The starting design is a nanobody that lays its CDR3 loop along a strand of the target, the UPF0102 protein KC503_33610 from Myxococcia, and covers a neighbouring helix.

Target sequence: MPADGPSTHERGRRGEQIAVDLLRQSGYRIVERNYRWAGGEIDIIAAEGDTLCFVEVRTRQDDERGDPLETVSAHKQRQIVRAARLYLADHDVGDSYVRFDVVGIVYEPEPRAVLIRGAFDAPSNW

Starting nanobody: QVQLVESGGGSVQAGGSLRLSCAASGVTGPIVSMGWFRQAPGKQREFVAAIRVADGSTYYADSVKGRFTITRDNAKNTMYLQMDSLKPEDTAVYYCNALIRITPRIDILYWGQGTQVTVSS

The two are predicted to dock like this:
Amino acid sequence: MPADGPSTHERGRRGEQIAVDLLRQSGYRIVERNYRWAGGEIDIIAAEGDTLCFVEVRTRQDDERGDPLETVSAHKQRQIVRAARLYLADHDVGDSYVRFDVVGIVYEPEPRAVLIRGAFDAPSNW
Amino acid sequence: QVQLVESGGGSVQAGGSLRLSCAASGVTGPIVSMGWFRQAPGKQREFVAAIRVADGSTYYADSVKGRFTITRDNAKNTMYLQMDSLKPEDTAVYYCNALIRITPRIDILYWGQGTQVTVSS
Repeated sequence: MPADGPSTHERGRRGEQIAVDLLRQSGYRIVERNYRWAGGEIDIIAAEGDTLCFVEVRTRQDDERGDPLETVSAHKQRQIVRAARLYLADHDVGDSYVRFDVVGIVYEPEPRAVLIRGAFDAPSNW
Repeated sequence: QVQLVESGGGSVQAGGSLRLSCAASGVTGPIVSMGWFRQAPGKQREFVAAIRVADGSTYYADSVKGRFTITRDNAKNTMYLQMDSLKPEDTAVYYCNALIRITPRIDILYWGQGTQVTVSS
């Protein structure tokens, strides 16, 4: 096991901070970061108007070959949806609409960050 | 293609002023917001200021509130950062960015190449 990737922690923090900055510039309000539960985590929970958004952040480290415009795998979607259901069970969010968004961070050829609103839907019976 | 060009950087004594400009070209959709970030040697890039296009709302990092003013010329897709009462701690490469809506669902944040600001004591 690599004993020391101090840049590993820095890379994770950099990607998440880039996503937070983008979301704020897009008009989101950050509600919570790094919501953790036994089976995983949600990177960012944020509000855009009346919509509560569960945001997945993708970087080269998180998805070693991910194009930010590629769809999130069905397996990952199920993990995120499960985490969102647990969050909603533990928090009174009133009549908020719910949406699943993605922020993709691309460093080459030029650095950019891509926000995709409604990148996938929850199952209709969730 | 979208290009962001910064100008106005340079060297100034502490207490002095500089005005940065950022012009956006090649934009094929609405600009949602524009902003400034800076990076000092050995440090991570940090937020300085941003402006939302729709309502003109402005946001500032605590370290620059009261000294820096961000404005935008709607007609020219150009944003400005007036930097007053500069301190040596403000020395950094300043990068502008623009958040552009390319479809109703997709926003992309583009960055400029940066301009050096150096404040001498």

Residues are numbered sequentially along each chain, not by an antibody scheme. In CDR3, R105, D107 and L109 pair backbone to backbone with target R117, L115 and A113, while I106 and I108 rest on target I116 and V114. At the helix, binder S33 and N97 hydrogen-bond to target Q25. Framework residues F37 and W111 lie against target D21 and P111. All structures and binding changes here are computed predictions, not measurements.

## Step 1: P104G and I106V

With P104G and I106V, predicted association with the target deteriorates sharply. Binder P104 only grazes target R117, and I106 rests on target I116. The variant has no reliable pose, perhaps because glycine loosens the loop while valine offers less surface.

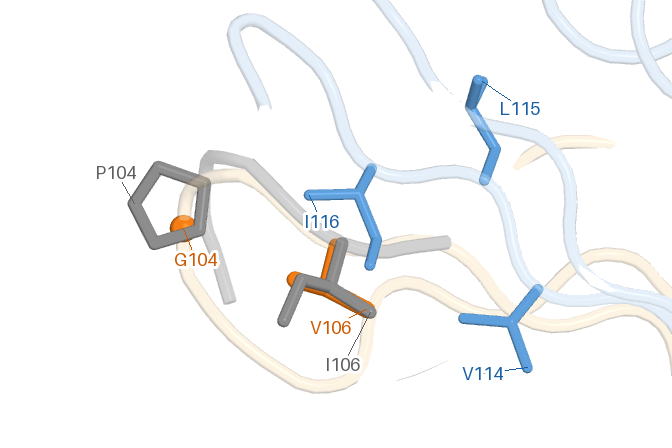
P104G and I106V overlaid on the earlier pose, with old side chains gray, new ones orange and target V114, L115 and I116 blue. Throughout, dashed lines are the polar contacts of just the one model drawn; only those that persist from model to model count as bonds in the text.

## Step 2: R101Y and R105I

R101Y and R105I are expected to weaken binding greatly. Tyrosine removes a positive charge near target R117 but finds no steady partner. Isoleucine keeps the backbone pairing but loses arginine's additional hydrogen bonds to the backbone of target R117 and G118, which may anchor the loop. The pose shifts, and binder L99 leaves target Q25.

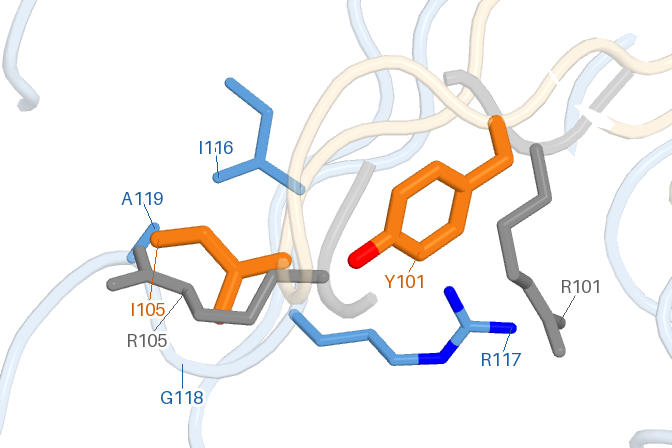
R101Y and R105I with target I116, R117 and G118.

## Step 3: L99F and D107F

Given L99F and D107F, the model expects much diminished binding. Binder L99 sits against target Q25 and S26, and D107 forms a salt bridge with target R117. Phenylalanine cannot supply that charge, and the variant cannot be placed with confidence.

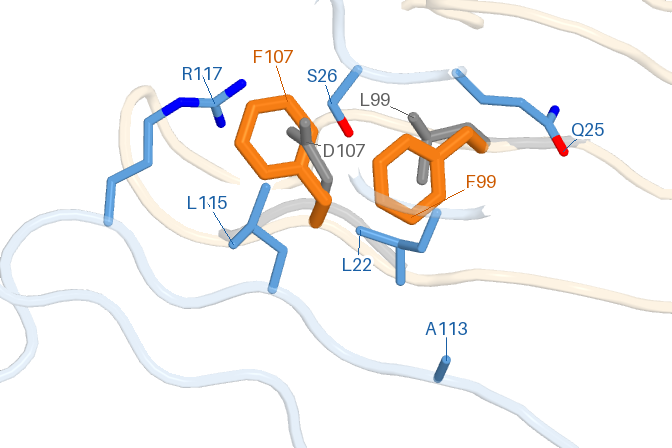
L99F and D107F overlaid on the earlier pose, with target Q25, S26 and R117.

## Step 4: R105S and D107S

After R105S and D107S, the binder shows a large predicted loss in affinity, and its position is uncertain. Serines could still pair through the backbone, so the longer, charged side chains probably matter around target R117.

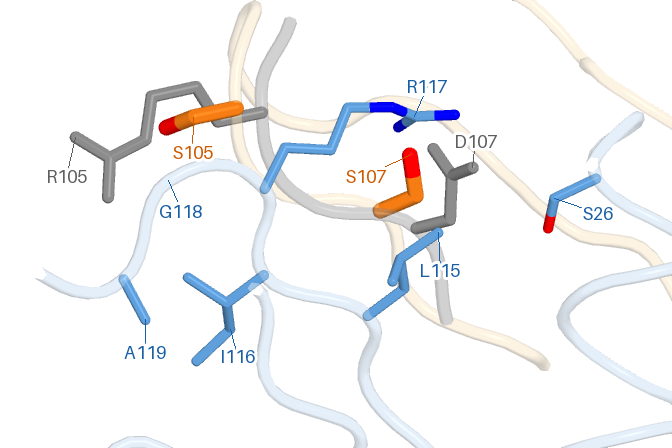
R105S and D107S with target L115, R117 and G118.

## Step 5: S33D, A50P, R105P and I106A

With S33D, A50P, R105P and I106A, modelled association deteriorates severely. Binder A50 has no steady contact, but the other three engage the helix or strand. No dependable pose emerges, possibly because proline at 105 lacks the amide hydrogen used in strand pairing.

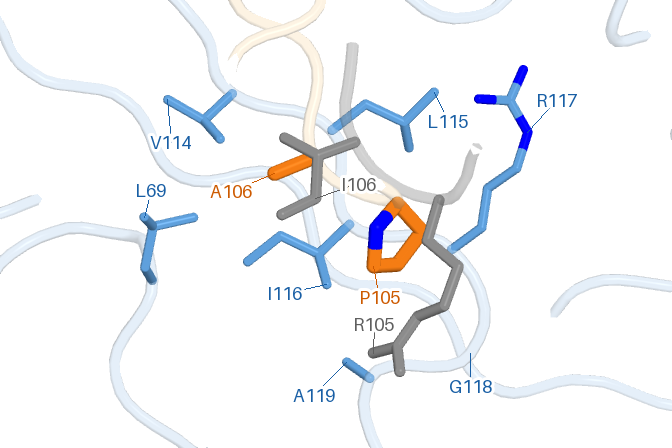
R105P and I106A with target I116, R117 and G118.

## Step 6: R52H, N97R, R105F and D107I

R52H, N97R, R105F and D107I are expected to weaken binding greatly. Binder R52 only brushes target R24 and G27, whereas the others make polar contacts with target Q25 or R117. Disturbing both sites may explain why no clear pose is found.

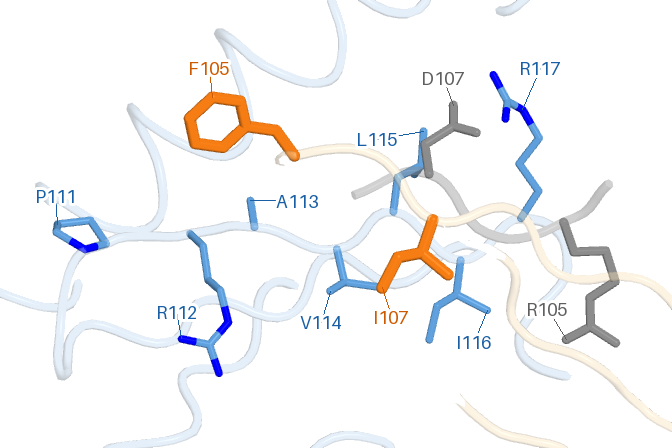
R105F and D107I with target L115, I116 and R117.

## Step 7: S33Y and L109T

Given S33Y and L109T, the model expects diminished binding. The nanobody docks differently: position 33 leaves target Q25 for P68, and position 109 leaves target L22 and A113 for L115, I116 and R117. The original site may suit neither a bulky ring at 33 nor a short polar residue at 109.

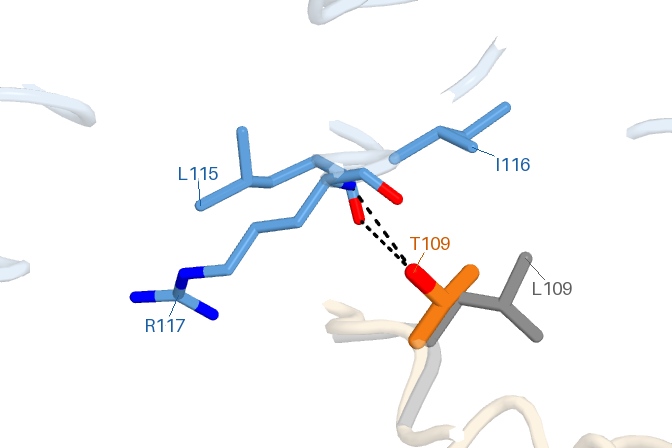
L109T with target L115, I116 and R117, the old binder overlaid on the new pose.

## Step 8: L99K, P104V, I108D and L109F

After L99K, P104V, I108D and L109F, predicted affinity falls. The pose again differs, with binder K99 bonding to the backbone of target P68, F109 meeting target L69 and I116, and V104 lacking a steady partner. Position 108 trades packing on target V114 for a salt bridge with target R117. These contacts apparently do not compensate for the original packing.

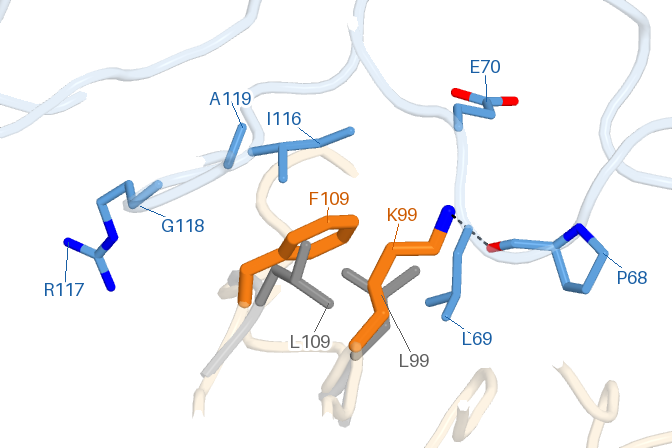
L99K and L109F with target P68, L69 and I116, the old binder overlaid on the new pose.

## Step 9: S33N, G35D, R101P and D107A

With S33N, G35D, R101P and D107A, computed association deteriorates sharply. Alanine cannot keep the salt bridge to target R117, and larger residues at 33 and 35 may crowd target Q25. The pose is too uncertain to tell.

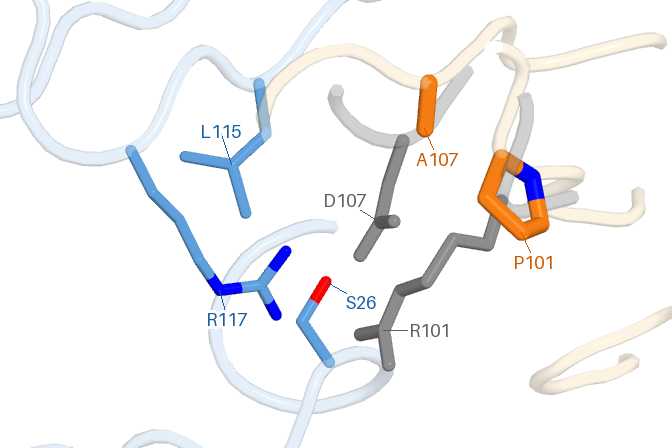
R101P and D107A overlaid on the earlier pose, with target S26, L115 and R117.

## Step 10: S33G

S33G is expected to weaken binding. Serine hydrogen-bonds to both the backbone and side chain of target Q25, while glycine makes no lasting contact. This lone substitution suggests that the small hydroxyl group helps hold the helix.

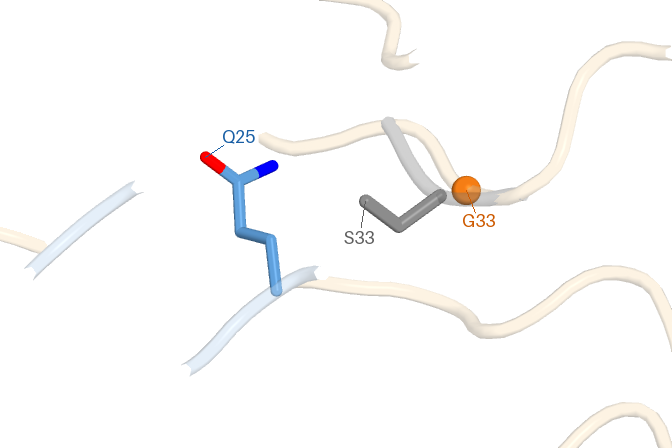
S33G with target Q25.

## Step 11: I106V and I108F

Given I106V and I108F, the model expects diminished binding. The two positions keep their target partners, I116 and V114. Binder L109 gains packing against target A113, while L99 loses target Q25. These contacts do not clearly explain the decline.

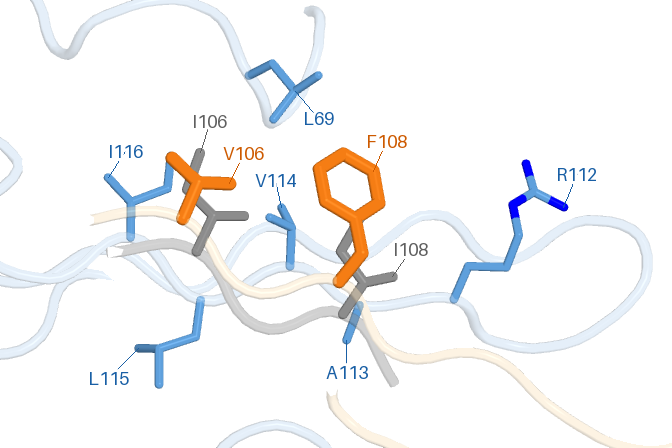
I106V and I108F with target V114 and I116.

## Step 12: I106Q

After I106Q, the binder shows a predicted gain in affinity over the starting design. The side chain moves from target I116 to V114. Binder P104 gains a backbone hydrogen bond to target R117, and binder L109 and Y110 reach target D21 and E110, so the benefit may come from the loop settling differently. This becomes the best design so far.

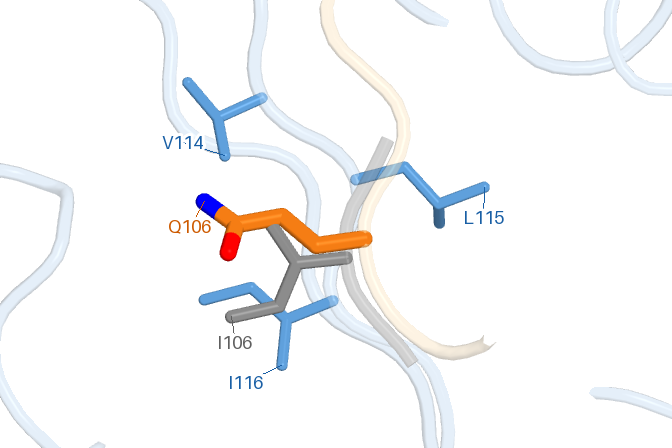
I106Q with target V114, L115 and I116.

## Step 13: V32P, S33N, N97R and L109I

With V32P, S33N, N97R and L109I added to the I106Q design, predicted association deteriorates severely, leaving no reliable pose. Binder V32 has no steady contact, but enlarging S33 and N97 may disrupt their bonds to target Q25. Isoleucine's branching may also fit poorly against target D21 and L22.

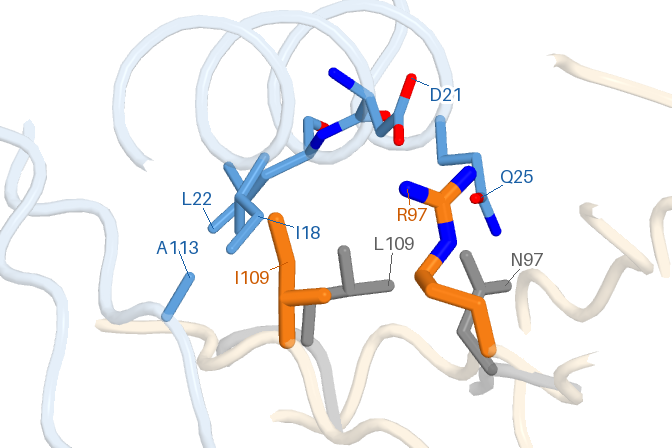
N97R and L109I overlaid on the earlier pose, with target D21, L22 and Q25.

## Step 14: S33L, L99F, R101V and L109V

S33L, L99F, R101V and L109V are expected to weaken binding greatly. Leucine lacks the hydroxyl that bonds to target Q25, and reshaping 99 and 109 may spoil packing along the helix. The variant's placement is unresolved.

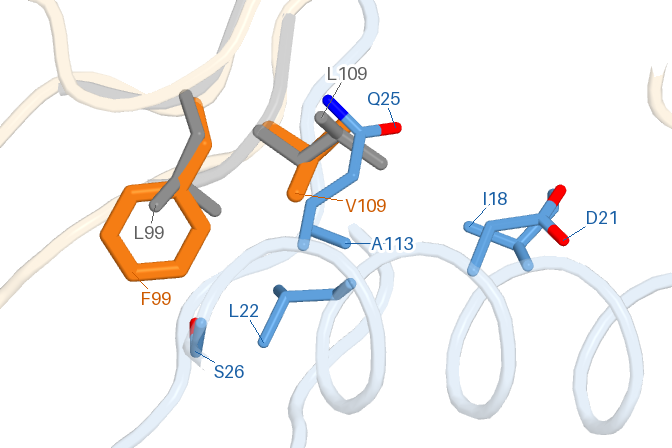
L99F and L109V overlaid on the earlier pose, with target D21, L22 and S26.

## Step 15: N97H and L109M

Given N97H and L109M, the model expects improved binding. Histidine keeps the hydrogen bond to target Q25 and also packs against it. Methionine retains target L22 and the pairing with A113, though not the contact with D21. Binder Q44, A50 and L99 gain contacts with target R14, Q25 and L22, while binder P104 and Y110 lose those from step 12. Fuller coverage of the helix may explain the gain, and both substitutions are carried forward with I106Q.

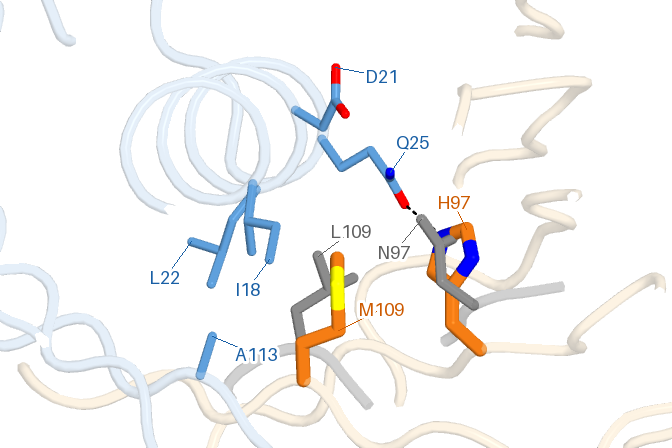
N97H and L109M with target L22, Q25 and A113.

## Step 16: S33N, L99S, R105G and D107N

After S33N, L99S, R105G and D107N, predicted affinity falls far below that of the best design so far. No convincing pose remains, plausibly because the changes disturb both packing on target L22, Q25 and S26 and polar bonds to target Q25 and R117.

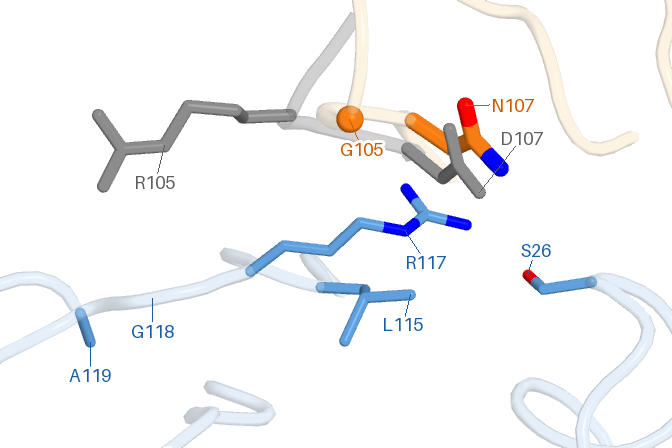
R105G and D107N overlaid on the earlier pose, with target S26, R117 and G118.

## Step 17: D107N

With D107N alone, modelled association deteriorates sharply. Aspartate hydrogen-bonds to target S26, pairs with and rests on target L115, and forms the salt bridge to target R117. Asparagine is similar in size but neutral, and yields no dependable pose, so the charge appears crucial.

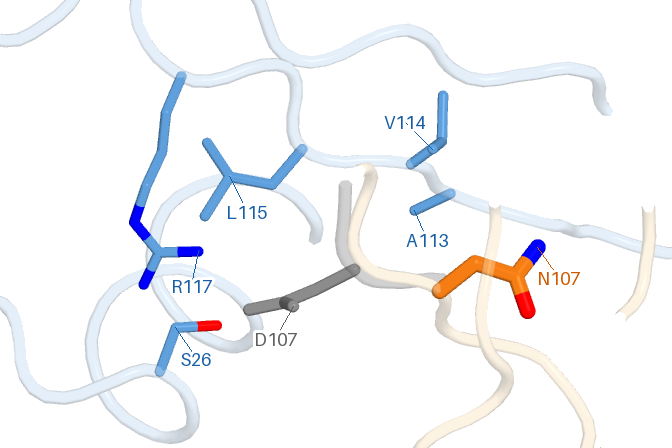
D107N with target S26, L115 and R117.

## Step 18: R52W, H97N, L99V and Q106I

R52W, H97N, L99V and Q106I are expected to improve binding. Where arginine only skims target Q25, tryptophan lies against it and hydrogen-bonds to its backbone, as binder S33 again does. N97 keeps its bond to target Q25 without histidine's packing, and V99 retains target L22 and Q25 but not S26. I106 only brushes the strand, and binder Q44 and W111 lose target R14 and A113. A closer fit around target Q25 may outweigh these losses, though no substitution is tested alone. All four are kept.

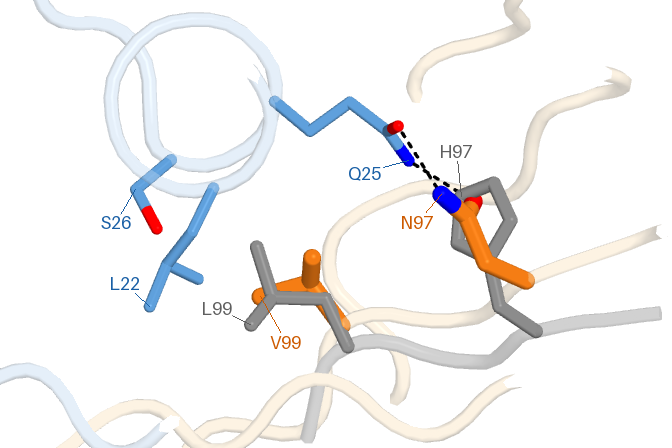
H97N and L99V with target L22, Q25 and S26.

## What the target wants

The design from step 18 is the best overall, with a confidently modelled interface and far better predicted binding than the start. Positions 97 and 106 have reverted, leaving R52W, L99V and L109M.

Final nanobody: QVQLVESGGGSVQAGGSLRLSCAASGVTGPIVSMGWFRQAPGKQREFVAAIWVADGSTYYADSVKGRFTITRDNAKNTMYLQMDSLKPEDTAVYYCNAVIRITPRIDIMYWGQGTQVTVSS

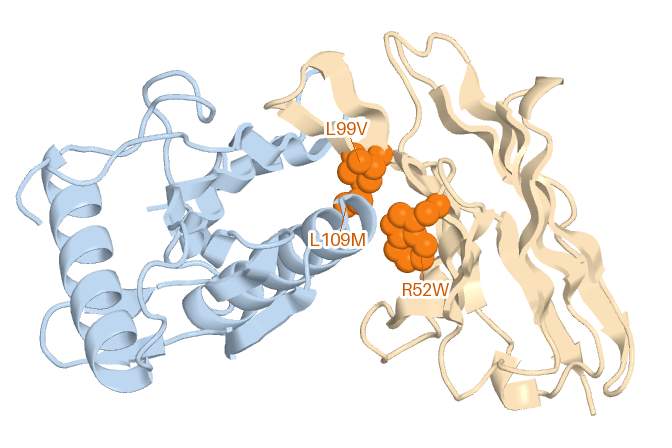
The final complex, with the target pale blue, the binder pale orange and side chains that differ from the start as orange spheres.

Along the target strand, the predictions favor backbone pairing through binder positions 105, 107 and 109, and above all a negatively charged aspartate at 107 facing target R117. The best designs keep arginine at 105, isoleucine at 108, and leucine or methionine at 109 against target L22. Position 106 accepts glutamine or isoleucine, while the aromatic F37, Y110 and W111 extend the final interface.

At the helix, the predictions favor surrounding target Q25 with a small hydroxyl at binder position 33, asparagine or histidine at 97, an aliphatic residue at 99 and, in the best combination, tryptophan at 52. They disfavor neutralizing D107 or removing the side chain of S33. Larger residues at 33, arginine at 97, phenylalanine at 99 and replacements for R105 also look unpromising, although these appear only alongside other substitutions.